# Designing a minibinder against a bacterial type II toxin-antitoxin system MqsR family toxin

Target sequence: MGATYDLGLIKSLVAQNRYLITKSAMQTALEIGFDDVDIIECIVEELAESHFYKTMPAIMAKAVGLWQDVYRIYFRSQHVYLKLQINAQTKAVIISFKEDTSLH

Starting binder: QTFEEWILESDLSEEEKRRVLNEYENSPNYAGILIELFQDGLASGMSPKDAVLYMYQVFYDEPD

Predicted starting complex, target first:
């Protein structure tokens, strides 16, 4: 199973300033030492298809048509859990950017 | 119906309603993001009640 959203398109949208960073994503990123510039750099410059972990539905069964893609990446000495979607207005939504606490 | 009325009439808990309305009233940047997420839910075919739940879950990254 591959990602729901084309990563190339996500990178293009973010590079064109067509993105939203949720409050939760901004807060958890700051907790591990990253600001919005770092989030953008991670996505545009470092994130690759090989970092794709899984696709998950939005919460609630009624939202089954809305999928969210999860990536896991080692970025600047931090293990990062990153959750993304593209919304109905064709913007990248950065839903999560937080410490990946999974051990492997 | 106004955005605030949709929040107040939603299935969010009273604490969740207070949290999101406080954000909406006090953070202009996040207020815009909240409205856009609600509109995304509607554009995806959700009822207004479901669009509020979707908006809240995405904005706060609430677990399942």
């Amino acid at each position: 199973m591959g990602a729901t959203y084309d990563l190339g398109l996500i990178k293009s949208l973010v590079a064109q300033n067509r993105y939203l960073i949720t409050k939760s994503a901004m807060q958890t990123a700051l907790e591990i030492g990253f600001d919005d510039v770092d989030i953008i750099e991670c996505i545009v410059e470092e994130l690759a298809e090989s970092h794709f972990y899984k696709t998950m539905p939005a919460i609630m069964a009624k939202a089954v048509g809305l999928w969210q893609d999860v990536y896991r990446i080692y970025f600047r000495s931090q293990h990062v859990y990153l959750k993304l979607q593209i919304n109905a207005q064709t913007k990248a939504v950065i839903i999560s950017f937080k410490e990946d606490t999974s051990l492997h | 119906q106004t955005f605030e009325e949709w929040i107040l009439e939603s299935d969010l808990s009273e604490e969740e309603k207070r949290r999101v309305l406080n954000e909406y009233e006090n953070s202009p940047n996040y207020a815009g993001i909240l409205i856009e997420l609600f509109q995304d839910g509607l554009a995806s075919g959700m009822s207004p009640k479901d669009a509020v739940l979707y908006m809240y879950q995405v904005f706060y990254d609430e677990p399942d």

Every structure and binding outcome described here is a computational prediction, not a measurement.

## S44->A + F59->L

What happens when helix 3 loses a hydroxyl and helix 4 an aromatic ring? The modelled interaction gets weaker. L59 keeps its backbone hydrogen bond to target S24, but A44 only grazes target L66. Binder D61 also loses its salt bridges to target K83 and K98, a possible cause.

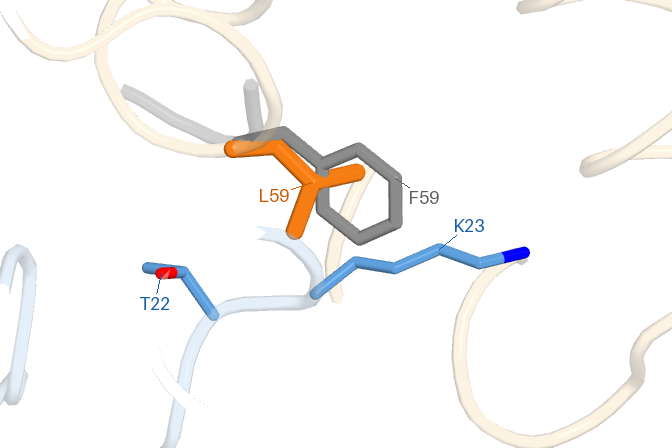
F59->L beside target T22 and K23, with the old side chain gray, the new one orange and target residues blue. In every panel, a dashed line is a polar contact in that particular model; the text counts only contacts that most of the models share.

## L53->V + F59->Y

How does helix 4 fare with a shorter aliphatic residue and an added hydroxyl? Computed binding goes down. V53 gains contact with target M60, but Y59 gives up the packing F59 had against target K23, and binder E36 loses its packing with target Q89 and K91.

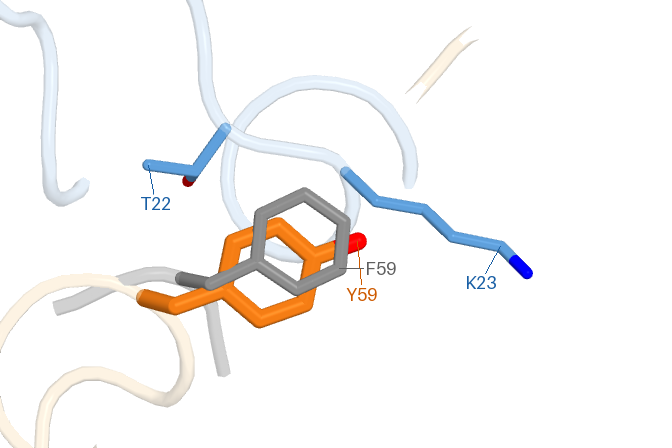
F59->Y near target T22 and K23.

## D50->E + F59->R + P63->E

What comes of a longer acid and new charges in helix 4 and the tail? The combination is computed to be strongly unfavorable, and no reliable binding arrangement emerges. Arginine may be repelled by target K23, which F59 lay against, but that is only an inference.

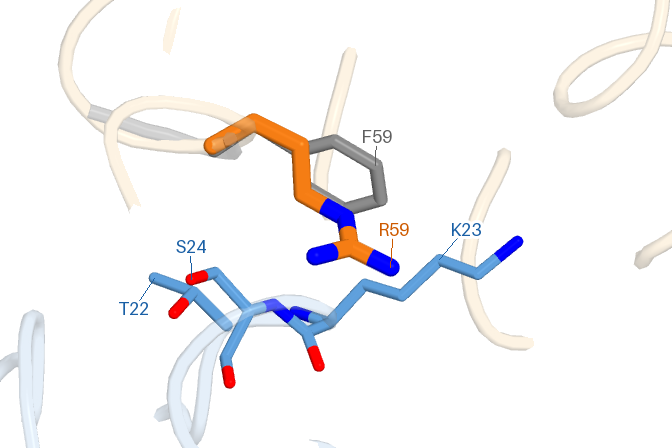
F59->R, overlaid on the parent's pose, with target T22, K23 and S24.

## E36->D + E62->Q

What if an acid in helix 3 is shortened and one in the tail neutralized? This is predicted to destabilize the complex. D36 keeps the salt bridge to target K91 but loses packing against K91 and Q89, perhaps for lack of reach. Position 62 has no lasting contact either way.

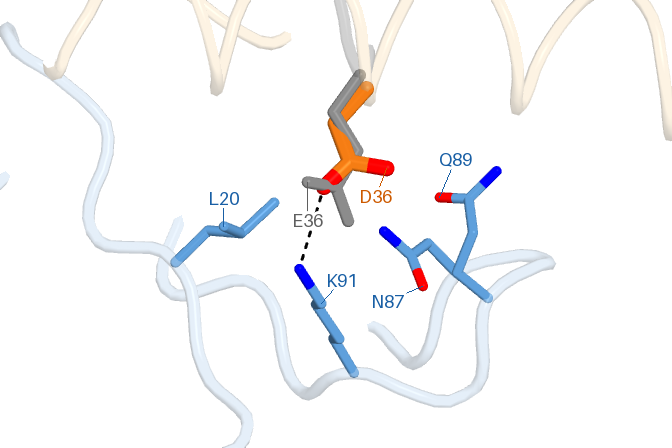
E36->D among target L20, N87, Q89 and K91.

## E36->D + V58->F

How does that shorter acid do alongside an aromatic in helix 4? Computed binding drops sharply, leaving no dependable model of the complex. V58 rested against target I95, and a ring may be too bulky there.

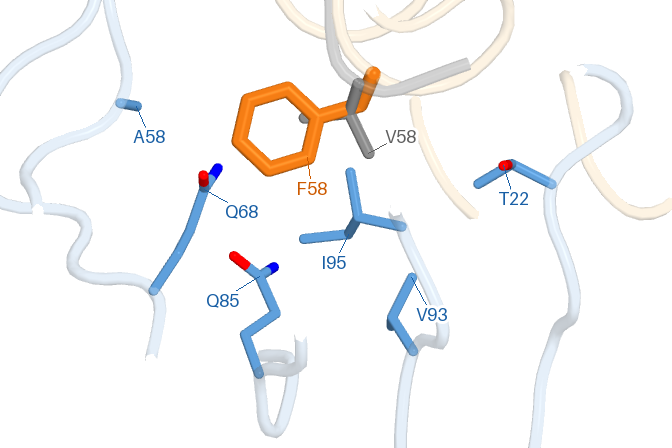
V58->F with target Q68, Q85, V93 and I95.

## V58->I + Y60->F + P63->D

What do a more hydrophobic helix 4 and a more acidic tail bring? The modelled interaction weakens. I58 still meets target I95, F60 still skims target S24, and D63 gains a salt bridge to target K83. However, binder F59 loses its backbone bond to S24, which may help offset that gain.

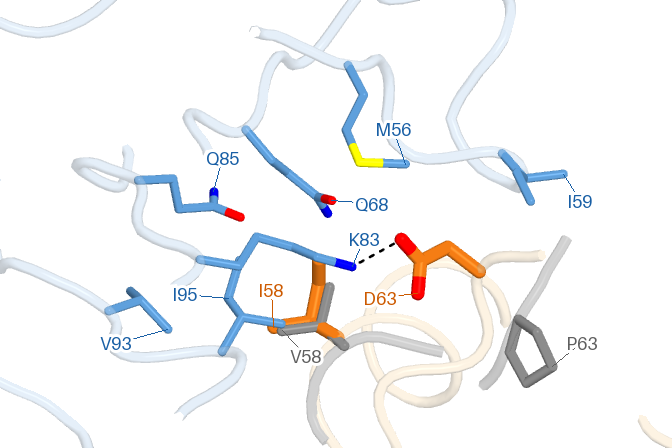
V58->I and P63->D near target M56, K83 and I95.

## Q39->N + D61->S

What follows from a shorter amide in helix 3 and serine in the tail? Computed binding is essentially unchanged, and the parent sequence stays. Position 39 makes no lasting contact. S61 gives up salt bridges to target K83 and K98 and a hydrogen bond to S96, so the contacts do not explain the tie.

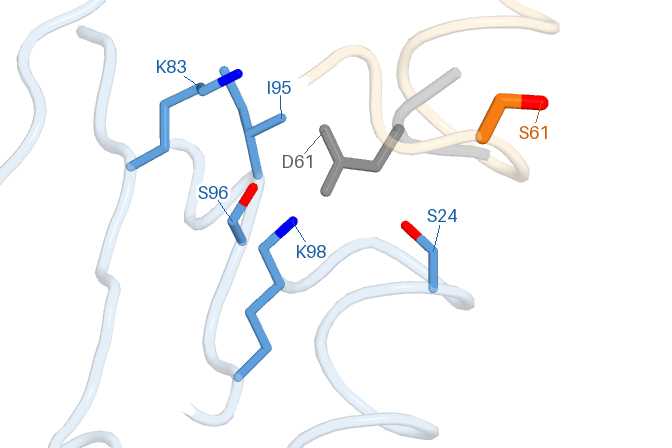
D61->S with target S24, K83, S96 and K98.

## I33->W + S44->E

How does helix 3 respond to larger side chains? The pair is computed to be unfavorable. W33 spreads across target Y19, L20 and I21, while E44 stays against L66. The binder shifts, possibly to fit the tryptophan, and its Y54 loses a hydrogen bond to target Q85.

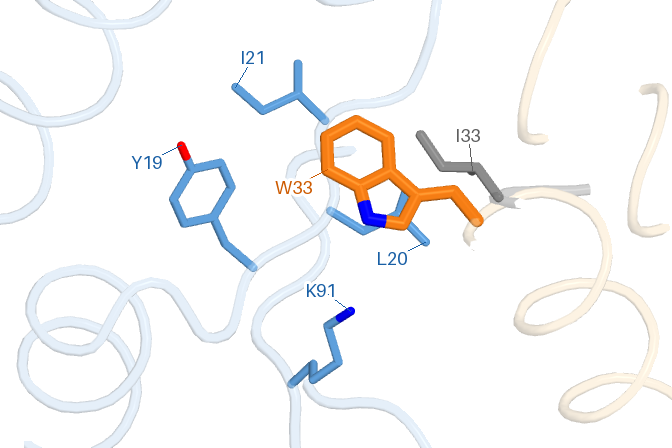
I33->W against target Y19, L20 and I21.

## E23->D + I33->V

What about shorter side chains in helices 2 and 3? The modelled interaction gets stronger, and this becomes the parent sequence. Binder D23 retains the salt bridge to target K23, and V33 still touches target L20. Binder F59 adds packing with target T22 and a backbone bond to K23, suggesting that the smaller residues allow a closer fit.

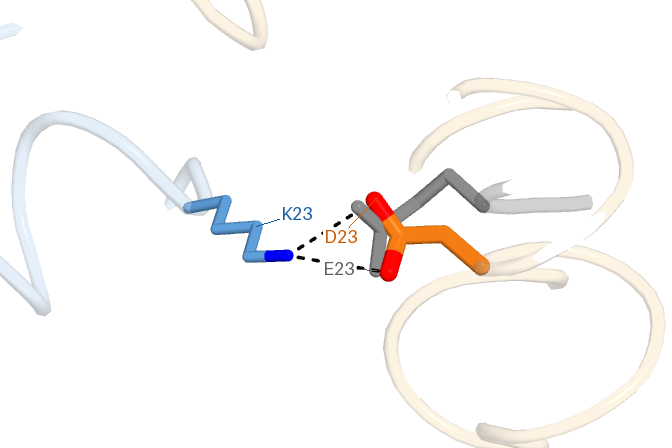
Binder E23->D beside target K23.

## L53->W + Y54->L

What if the aromatic residue in this part of helix 4 moves back one position? Computed binding falls steeply. Both new residues touch target M60, but L54 lacks the tyrosine's contacts with target A58, A61 and L66 and its hydrogen bond to Q85. Losing the tyrosine is the likelier cause.

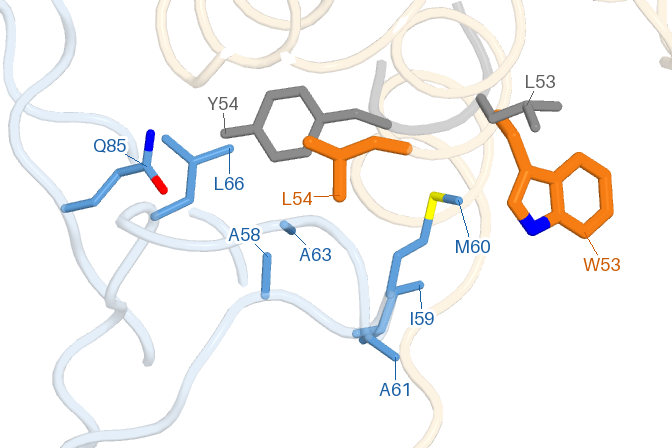
L53->W and Y54->L near target M60, L66 and Q85.

## E62->V + P63->N

How does the tail fare with one acid fewer and no proline? The mutations are predicted to stabilize the complex, and both are carried forward. N63 hydrogen-bonds to target K83, as the P63 backbone did. V62 abandons the salt bridges that E62 makes to target K83 and K98 in the parent, so the contacts leave the gain unexplained.

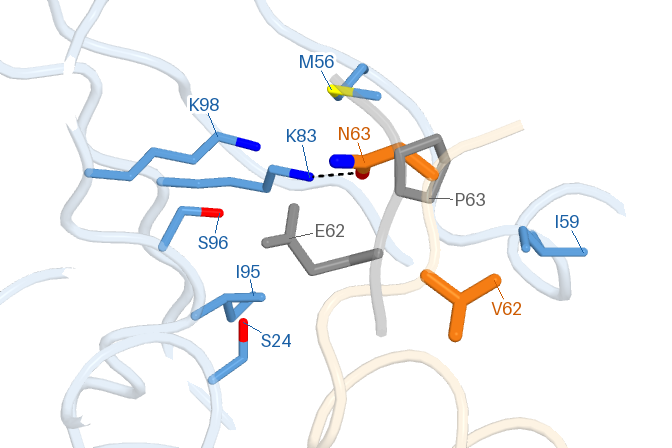
E62->V and P63->N near target I59, K83 and K98.

## D23->Q + E36->W + D50->K

What is the effect of replacing an acid in each of helices 2, 3 and 4? The modelled interaction becomes much weaker. Q23 and W36 still touch target K23 and K91, respectively, but cannot form salt bridges, and K50 leaves target M60. Charge pairing with these lysines probably matters.

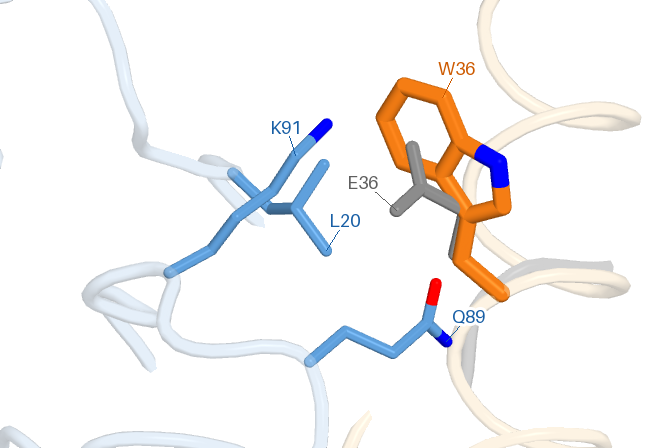
E36->W with target L20, Q89 and K91.

## Y30->D + D40->S + F59->H

What happens when polar residues replace aromatics in helices 3 and 4, and an acid becomes serine? Computed binding goes up, giving a new parent sequence. D30 adds a salt bridge to target K23. H59 keeps the packing with target T22 and K23 and adds hydrogen bonding to the K23 backbone. These gains plausibly outweigh the hydrogen bond to target N87 that S40 forfeits.

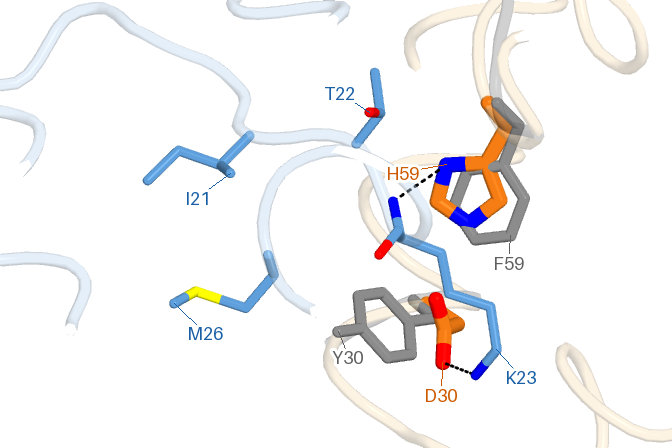
Y30->D and F59->H around target T22 and K23.

## D50->E + H59->K + D61->G

What do a longer acid and a lysine in helix 4 do, together with glycine in the tail? They are computed to be highly unfavorable, with no trustworthy placement of the binder. Lysine puts positive charge where H59 met target K23, and glycine removes the acid paired with target K83. Either could contribute.

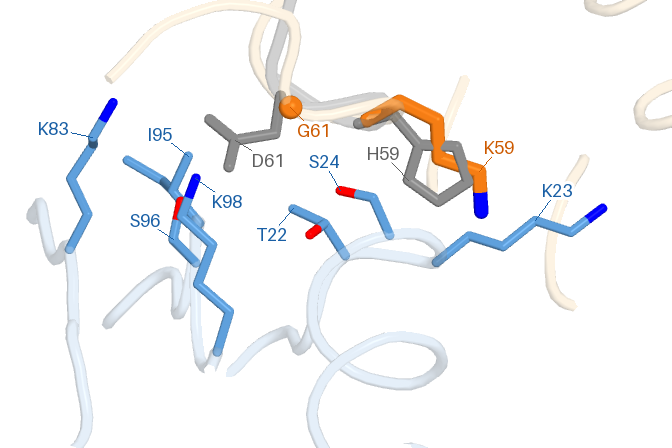
H59->K and D61->G with target K23, S24, K83 and S96.

## E36->I + D64->E

How do a hydrophobic residue in helix 3 and a longer terminal acid compare with the parent? Computed binding declines. I36 touches target L20 but cannot pair with K91. E64 loses the salt bridges D64 makes to target K83 and K98, so charge alone seems insufficient there.

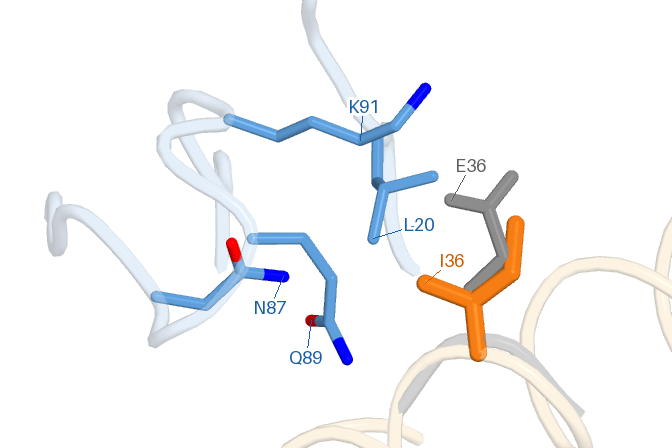
E36->I among target L20, N87, Q89 and K91.

## E36->P + S40->H + D64->L

What results from proline and histidine in helix 3, with leucine at the terminus? The set is predicted to destabilize the complex severely. H40 reaches target L66 and Q85, but positions 36 and 64 lose their salt bridges. The binder shifts, and its D23 and D30 lose packing against target K23. Proline may also distort the helix.

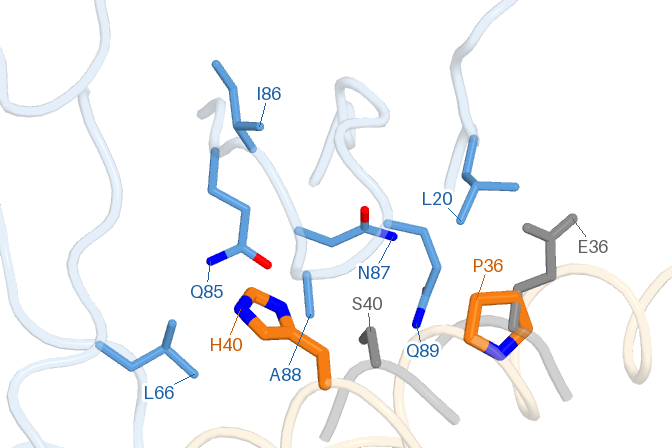
E36->P and S40->H near target L20, L66, Q85 and N87.

## D50->E + V58->I + D61->N

What is the effect of conservative substitutions in helix 4 and the tail? The modelled interaction gets weaker. I58 stays against target I95, but E50 leaves target M60. N61 keeps the hydrogen bond to target S96 while losing the salt bridge to K83.

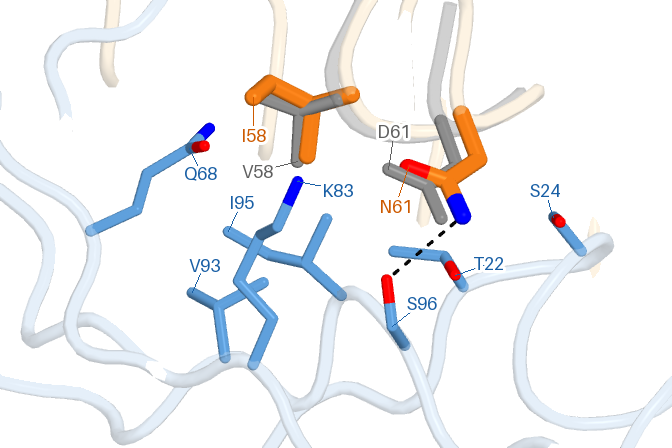
V58->I and D61->N near target K83, I95 and S96.

## What the predictions favor

The best design combines E23->D + Y30->D + I33->V + D40->S + F59->H + E62->V + P63->N. It is predicted to bind far better than the starting binder, with a confidently modelled interface.

Final binder: QTFEEWILESDLSEEEKRRVLNDYENSPNDAGVLIELFQSGLASGMSPKDAVLYMYQVHYDVND

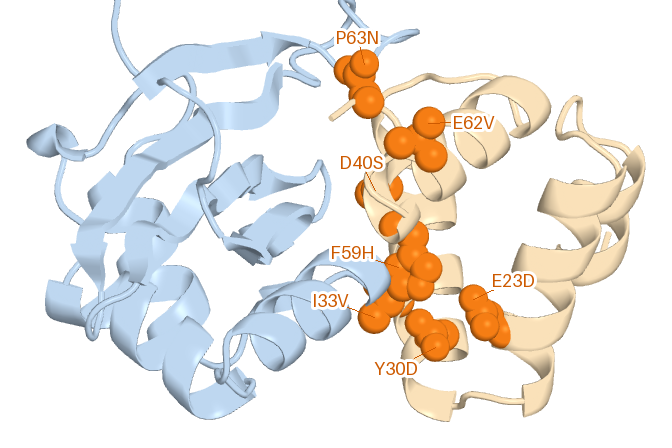
The final complex, with the target pale blue, the binder pale orange and mutated side chains as orange spheres.

Every step changes several residues, so preferences at single positions remain inferences. The predictions favor acids facing the target's lysines: binder D23 and D30 at K23, E36 at K91, D61 at K83, and D64 at K83 and K98. Every step replacing E36 lowers computed binding, whereas D61 proves dispensable in one earlier background.

They also favor compact hydrophobic residues, with binder V33 against target L20 and V58 against I95. Binder Y54 offers a ring to target L66 and a hydrogen bond to Q85, while H59 combines packing and hydrogen bonding along target T22 to S24.

The choices to avoid, on these predictions, are bulky aromatics at binder positions 33 and 58, lysine or arginine at 59, proline in helix 3, and loss of the tyrosine at 54.